# Designing a minibinder against ribonuclease VapC

The target is ribonuclease VapC from an Acidobacteriota bacterium, possibly a single domain of the full protein. The binding site is mostly helical, with adjoining loops, and mixes hydrophobic side chains with polar and charged ones. All structures and binding effects described here are computed, not measured.

Target sequence: MFPGIRLQEGASNAVIIVDTSVLSRAFRRRRSGPDESTIQRALQELMASELPLGLPGVVLQEILSGIRSERQFEDLREMLLASFTILPATVSDHVEAARLKNTCERQGLNVSGIDCLIAVCAITGNHELLAVDDDFPAIARHAPLKMYQATA

Starting binder, 67 residues: MRYAKPLEKLRAHIAERERKREEQGPVSEEEERRERKEQKRLRLDFLREIFADAQETGNLDPAFLSH

The predicted pose of the binder on its target:
Amino acid sequence: MFPGIRLQEGASNAVIIVDTSVLSRAFRRRRSGPDESTIQRALQELMASELPLGLPGVVLQEILSGIRSERQFEDLREMLLASFTILPATVSDHVEAARLKNTCERQGLNVSGIDCLIAVCAITGNHELLAVDDDFPAIARHAPLKMYQATA
Amino acid sequence: MRYAKPLEKLRAHIAERERKREEQGPVSEEEERRERKEQKRLRLDFLREIFADAQETGNLDPAFLSH
Repeated sequence: MFPGIRLQEGASNAVIIVDTSVLSRAFRRRRSGPDESTIQRALQELMASELPLGLPGVVLQEILSGIRSERQFEDLREMLLASFTILPATVSDHVEAARLKNTCERQGLNVSGIDCLIAVCAITGNHELLAVDDDFPAIARHAPLKMYQATA
Repeated sequence: MRYAKPLEKLRAHIAERERKREEQGPVSEEEERRERKEQKRLRLDFLREIFADAQETGNLDPAFLSH
């Protein structure tokens, strides 16, 4: 399915990719339950750490499209670009995301094309992904996606 | 804008890091670590406040909140 991931020595260039849902849950004002408290703590710990953080281009797009005020949009854009490594998708990433979606559906998984693109971005760059929903661990059973595991 | 102060602090920290490199060249590894840690703290403060402000002012898409 995937061309072999080129092993870059390259863990030194790796980032922890943060999915849109992680940001939403970390910064929304309403607490819901123990799982959300754990994710909020993990993200806040990760963002306070020295680990490099990344956003796939599609995640940047999702975050900014959620902001209706142009002033807030521009201020957020400025700081996201200054603070995160932005990971643009290649043509190959889009093709492989489509292939991954088809593979997952053959296995009975109903996953979005955007989630597959995020997963491919992590795979091709040899990055780890922090995410909250079960779709990404399910994708990881069928592709070499590395999930970031917060230390308990 | 409830995030105005966090934004100013984050901007100033980034600008000061850049100015320092331009004027003095590379900093020690220890100082680099301190600067990165402080920048990440300021980033967290900014993100917390801008999303809260967007939500309070009706400028945050409900679809974002439902993730």

The binder's second helix lies across target Phe27, Met47, Leu76 and Met79. Its first helix meets target Asp75, Glu78 and Met79, while its tail reaches target Gly66, Arg68 and the region around Ser24. Substitutions always refer to the binder, and each mutant is built on and compared with the best design so far.

## The second helix and the C-terminus

The mutant p.Lys40Gln/p.Phe51Met/p.Ala54Val is predicted to be strongly damaging. Binder Lys40 donates hydrogen bonds to the backbone of target Ser49, Glu50 and Leu51, whereas the shorter, neutral glutamine only rests against Glu50. Met51 trades target Ile63 for Leu23, Val54 gains contact with target Ile67 and Gln72, and the whole pose shifts. Losing the lysine's bonds is a plausible cause, but no substitution is tested separately.

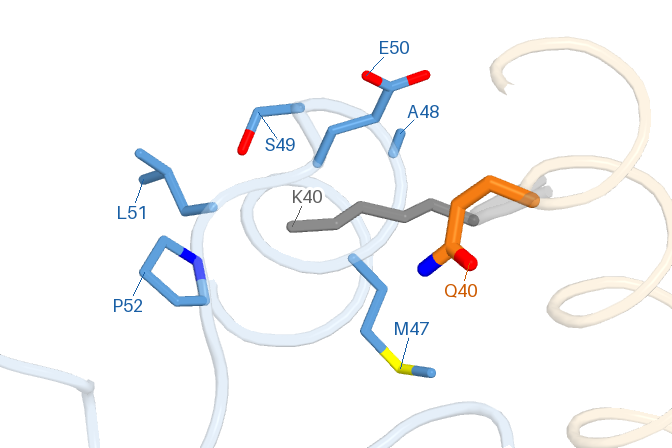
The p.Lys40Gln substitution beside target Met47 to Pro52, with the old side chain gray, the new one orange and target residues blue. Dashes in these pictures mark polar contacts in a single prediction; the text counts only contacts that most of the models share.

For p.Lys37Arg, the prediction is strongly damaging. The second-helix lysine only grazes target Ala48, while arginine lies against Ser49 and forms a salt bridge with Glu50. Elsewhere, binder Leu7 loses target Met79 and binder Arg11 loses target Asp75. The local gain does not explain the result, though these distant losses may contribute.

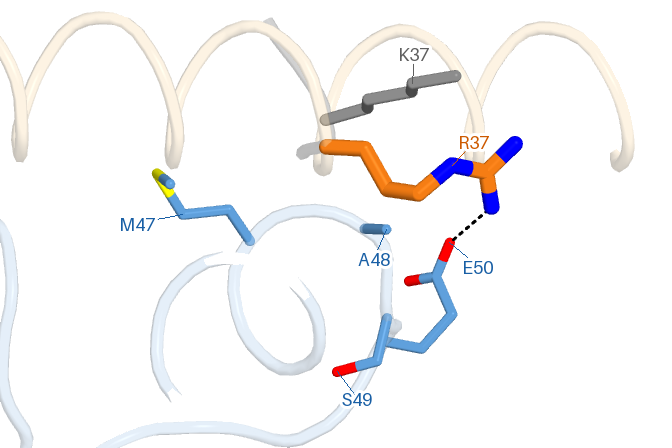
The p.Lys37Arg substitution with target Met47, Ala48, Ser49 and Glu50.

At the C-terminus, p.His67Trp is also predicted to be strongly damaging. Tryptophan keeps the histidine's contacts with target Thr20 and Ser21 and adds Glu62, but the backbone hydrogen bond to target Arg28 disappears. The large ring may suit this polar patch poorly.

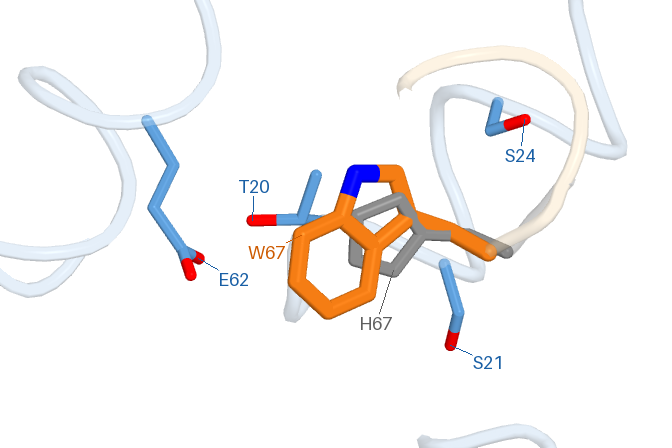
The p.His67Trp substitution with target Thr20, Ser21, Ser24 and Glu62.

The combination p.Gln39His/p.Arg48Met/p.Ile50Phe is predicted to be advantageous and becomes the best design so far. His39 hydrogen-bonds to target Ser83, where glutamine only brushed Ala82. Met48 retains the contact with target Phe27 and adds Gln44, without bringing a charge to that hydrophobic ring. Phe50 keeps target Gln72 and Leu76 and exchanges Asp75 for the nonpolar Ile67. Each change is chemically reasonable, but the credit belongs to the set.

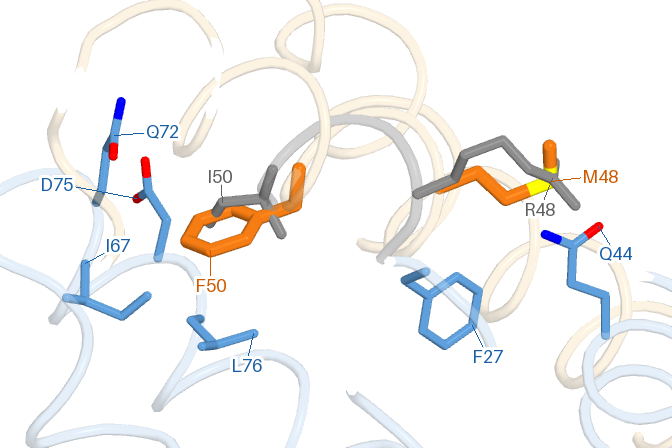
The p.Ile50Phe and p.Arg48Met substitutions with target Phe27, Gln44, Ile67, Gln72, Asp75 and Leu76.

## Around target Met79 and Ser83

A strongly damaging effect is predicted for p.Leu10Arg in the first helix. Arginine still touches target Met79, as leucine does, and adds a salt bridge to Glu78. However, binder Leu7 loses target Asp75 and Met79, and binder Arg11 loses its bridge to Asp75. A second positive charge beside Arg11 may unsettle the way this helix sits.

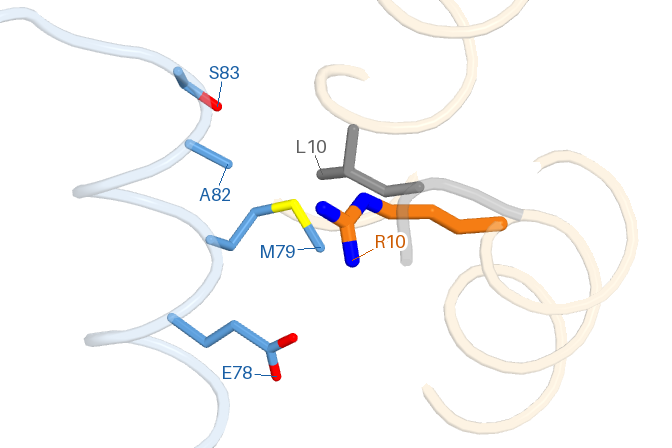
The p.Leu10Arg substitution with target Glu78, Met79, Ala82 and Ser83.

The mutant p.Arg2Phe/p.Leu47Tyr/p.Gly58Asp is predicted to be highly damaging. Phe2 removes a positive charge near target Arg29 but finds no stable contact, and Asp58 pairs with target Arg68. Leu47 touches target Phe27 and Phe84, whereas tyrosine reaches further, hydrogen-bonding to Ser83 and the backbone of Met79 and Leu80. Meanwhile, binder His39 and Arg43 lose their bonds to target Ser83. Tyrosine may be displacing its neighbours, although its effect is not isolated.

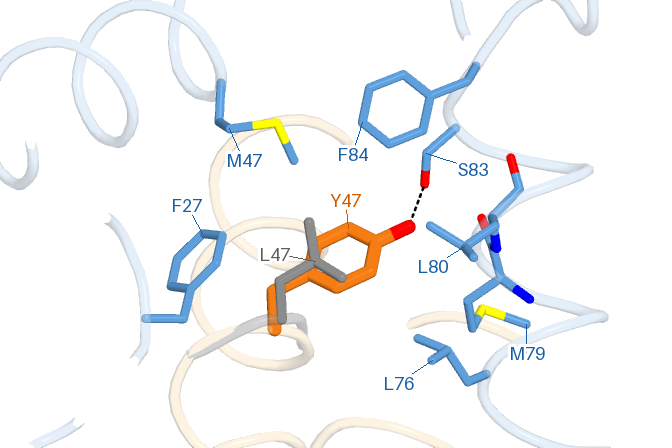
The p.Leu47Tyr substitution with target Phe27, Met47, Leu76, Met79, Leu80, Ser83 and Phe84.

On its own, p.Arg43Leu is predicted to be advantageous, and it is carried forward in the best design so far. This second-helix arginine hydrogen-bonds to the backbone of target Met47 and Ser83. Leucine gives up those bonds and nestles against Met47, Ser83 and Phe84. Binder Ile14 also gains target Met79, and binder Arg33 pairs with target Glu50. The largely nonpolar patch probably suits leucine better than a charged group that must shed water to enter.

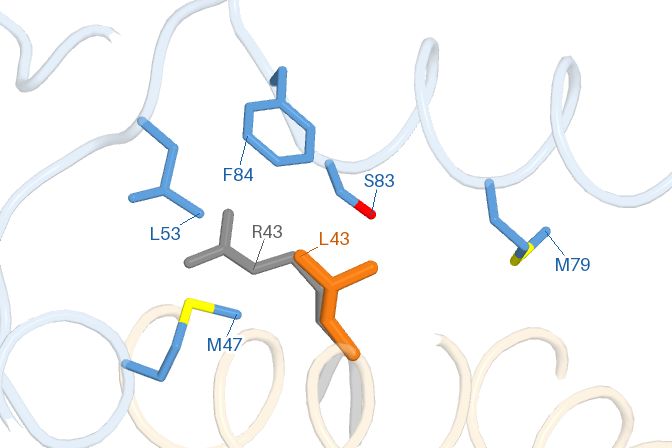
The p.Arg43Leu substitution with target Met47, Leu53, Met79, Ser83 and Phe84.

## Polar contacts and aromatic side chains

The substitution p.Arg41Gln is predicted to be tolerated, with no clear change, and is not kept. Arginine hardly reaches target Met47, while glutamine hydrogen-bonds to its backbone. At the edge of the interface, such a bond may simply replace one to water.

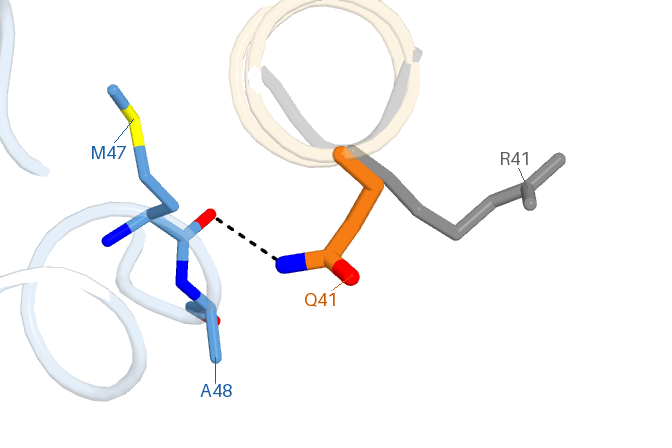
The p.Arg41Gln substitution with target Met47 and Ala48.

In the loop after the second helix, p.Asn59Gln is predicted to be neutral, so Asn59 stays. Both residues make a backbone-to-backbone bond with target Arg68, which may matter more than the side chain. Glutamine adds a bond to the backbone of target Ser69, but the binder's tail loses bonds to target Ser24 and Arg25.

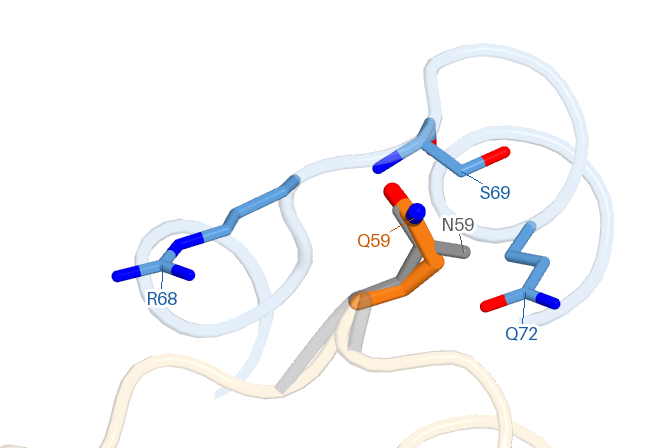
The p.Asn59Gln substitution with target Arg68, Ser69 and Gln72.

The prediction for p.Phe46Tyr is tolerated, without a gain that would carry it forward. Phenylalanine lies against target Leu76 and Met79. Tyrosine keeps Met79 and trades the Leu76 contact for a hydrogen bond to the backbone of Asp75, apparently an even exchange.

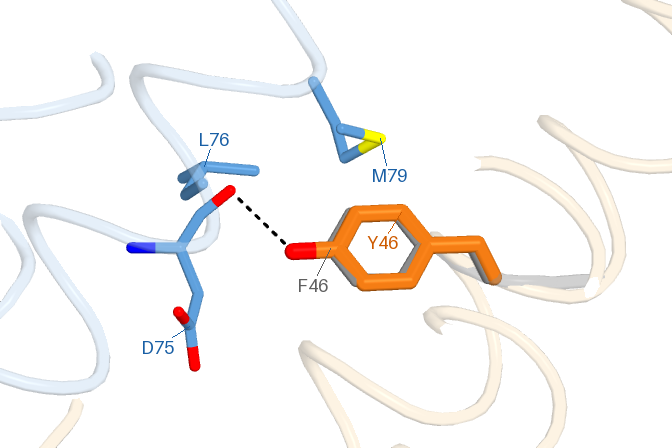
The p.Phe46Tyr substitution with target Asp75, Leu76 and Met79.

Together, p.Tyr3Gln/p.Phe46Tyr/p.Phe64Ser are predicted to be damaging. Gln3 loses the tyrosine's hold on target Gln72 and Asp75. In the third helix, the small Ser64 cannot cover target Thr20, Leu23, Ser24 and Ile63 as phenylalanine does. Tyr46 touches target Leu76 and Met79 and is tolerated alone, so suspicion falls on the loss of one or both of the other rings.

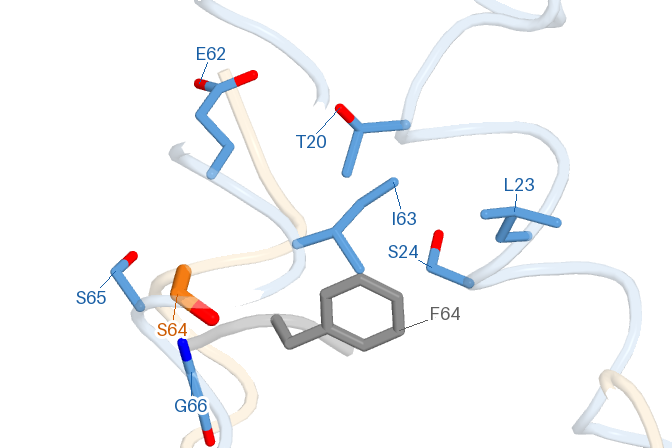
The p.Phe64Ser substitution with target Thr20, Leu23, Ser24, Glu62, Ile63, Ser65 and Gly66.

The mutant p.Arg11His/p.Leu47Tyr/p.Phe50Tyr is predicted to be severely damaging. His11 replaces salt bridges to target Asp75 and Glu78 with a hydrogen bond and packing against Glu78. Tyr50 keeps the phenylalanine's contacts and adds a bond to the backbone of target Gln72. Tyr47 again extends toward target Met79, Leu80 and Ser83, while binder Lys40 loses bonds to target Leu46 and Ser49. Tyr47 is a recurring suspect, but the lost salt bridges could also be responsible.

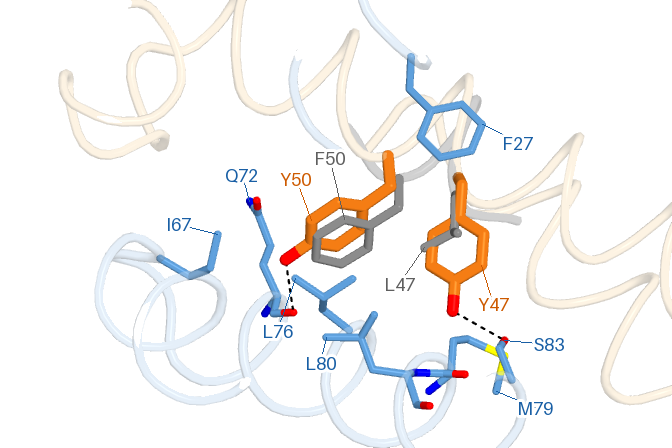
The p.Leu47Tyr and p.Phe50Tyr substitutions with target Phe27, Ile67, Gln72, Leu76, Met79, Leu80 and Ser83.

## The binder's ends and the flanks of the second helix

In the third helix, p.Leu65Gly is predicted to be tolerated, with little change, and is not adopted. Leu65 bonds through its backbone to target Ser24 and Arg28, while glycine only skims Thr20 and Ser24. These bonds near the chain's end seem to contribute little.

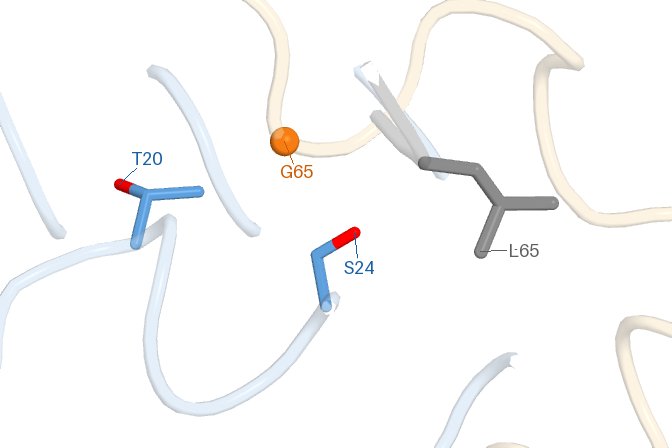
The p.Leu65Gly substitution with target Thr20 and Ser24, the old binder laid onto the new pose.

No net change is predicted for p.Met1Gln/p.Leu7Tyr/p.Phe50Ile, and the best design so far stands. Gln1 largely loses the contact with target Arg71. Tyr7 keeps target Asp75 and Met79 and adds a hydrogen bond to Glu78. Ile50 gives up target Ile67, which binder Phe51 now touches. Gains may offset losses, but a ring at position 50 does not appear essential.

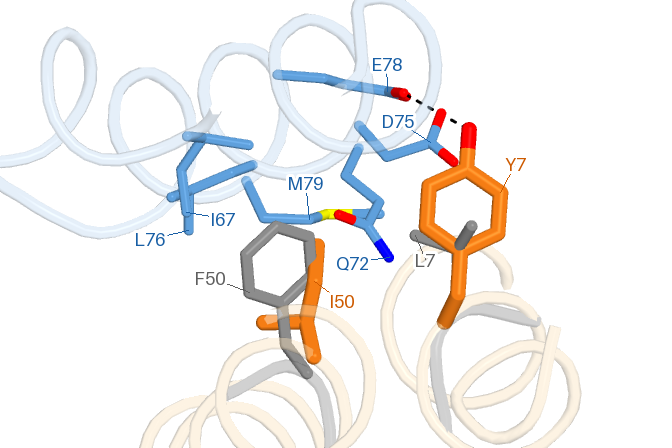
The p.Phe50Ile and p.Leu7Tyr substitutions with target Ile67, Gln72, Asp75, Leu76, Glu78 and Met79.

The set p.Lys37Arg/p.Ser66Asn/p.His67Gln is predicted to be tolerated but no better, and is left behind. Arg37 again pairs with target Glu50, and Asn66 stays as peripheral as serine. Gln67 touches target Thr20 and Ser24 but loses the bonds to Arg25 and Glu62. Since p.Lys37Arg alone is predicted to be strongly damaging in the starting design, its effect appears to depend on the rest of the sequence.

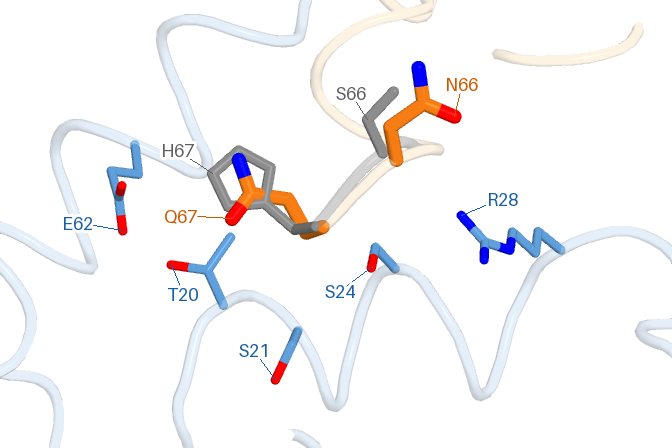
The p.His67Gln and p.Ser66Asn substitutions with target Thr20, Ser21, Ser24, Arg28 and Glu62.

At the start of the third helix, p.Pro62Asp is predicted to be neutral and is not retained. Neither residue makes much contact with target Arg68, and the new negative charge forms no salt bridge with it.

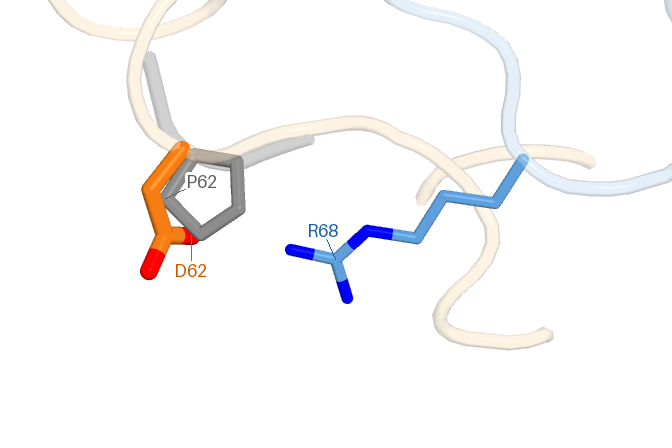
The p.Pro62Asp substitution with target Arg68.

The mutant p.His39Asn/p.Lys40Leu/p.Phe50Thr is predicted to be severely damaging. No reliable binding pose emerges, so its contacts are unknown. It replaces the histidine bonded to target Ser83, the lysine bonded to the backbone of target Leu46, Ser49 and Leu51, and the ring against target Ile67 and Leu76. Leucine's side chain cannot donate hydrogen bonds and threonine offers less nonpolar surface, but the blame cannot be divided.

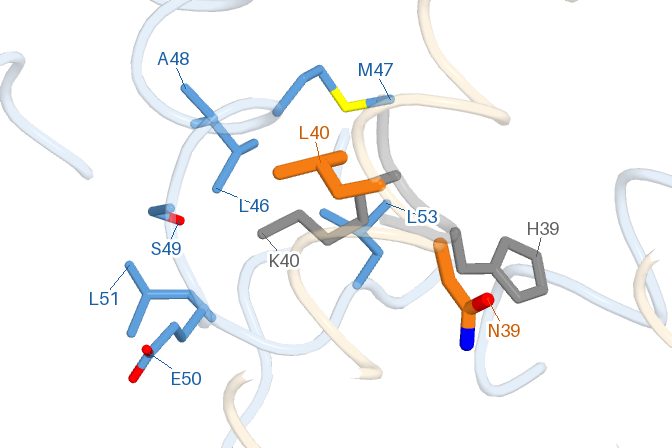
The p.Lys40Leu and p.His39Asn substitutions with target Leu46 to Leu51 and Leu53, the mutant laid onto the earlier design's pose.

## The resulting complex

The best design overall carries p.Gln39His/p.Arg43Leu/p.Arg48Met/p.Ile50Phe. It is predicted to be far better than the starting binder, with a confidently modelled interface.

Final sequence: MRYAKPLEKLRAHIAERERKREEQGPVSEEEERRERKEHKRLLLDFLMEFFADAQETGNLDPAFLSH

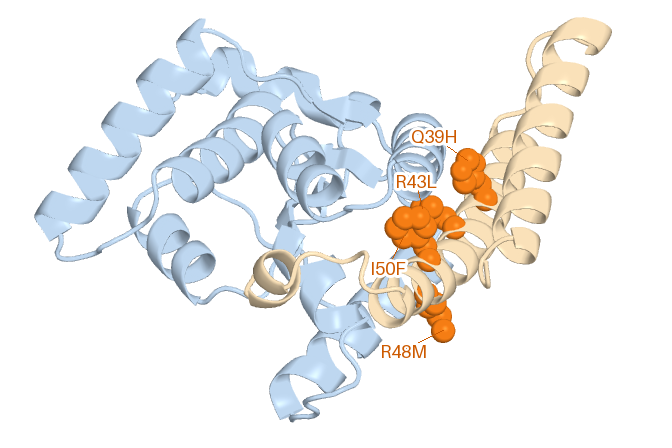
The whole final complex, with the target pale blue, the binder pale orange and side chains that differ from the start as orange spheres.

## What the target wants

The predictions favor a hydrophobic face on the binder's second helix. Leu43, against target Met47 and Phe84, is the only gain traced to a single substitution. Leu44, Leu47, Met48 and Phe51 cover target Phe27. Position 46 accepts phenylalanine or tyrosine against target Met79, and position 50 takes phenylalanine or, in combination, isoleucine against target Leu76.

Around that face, the predictions favor keeping Lys40 to bond with the backbone of the target's Ser49 loop, and His39 beside target Ser83. They also favor Leu10 on target Met79, Arg11 at target Asp75 and Glu78, and aromatic rings at positions 3 and 64. Apart from Leu10, these preferences rest on combined mutants. Binder positions 41, 59, 62 and 65 accept the replacements tried.

The predictions argue against arginine at binder positions 10 and 43, tryptophan at 67 and probably tyrosine at 47, with arginine at 37 a context-dependent risk. An added hydrogen bond or salt bridge is not enough to predict a gain here, especially when established contacts are lost elsewhere.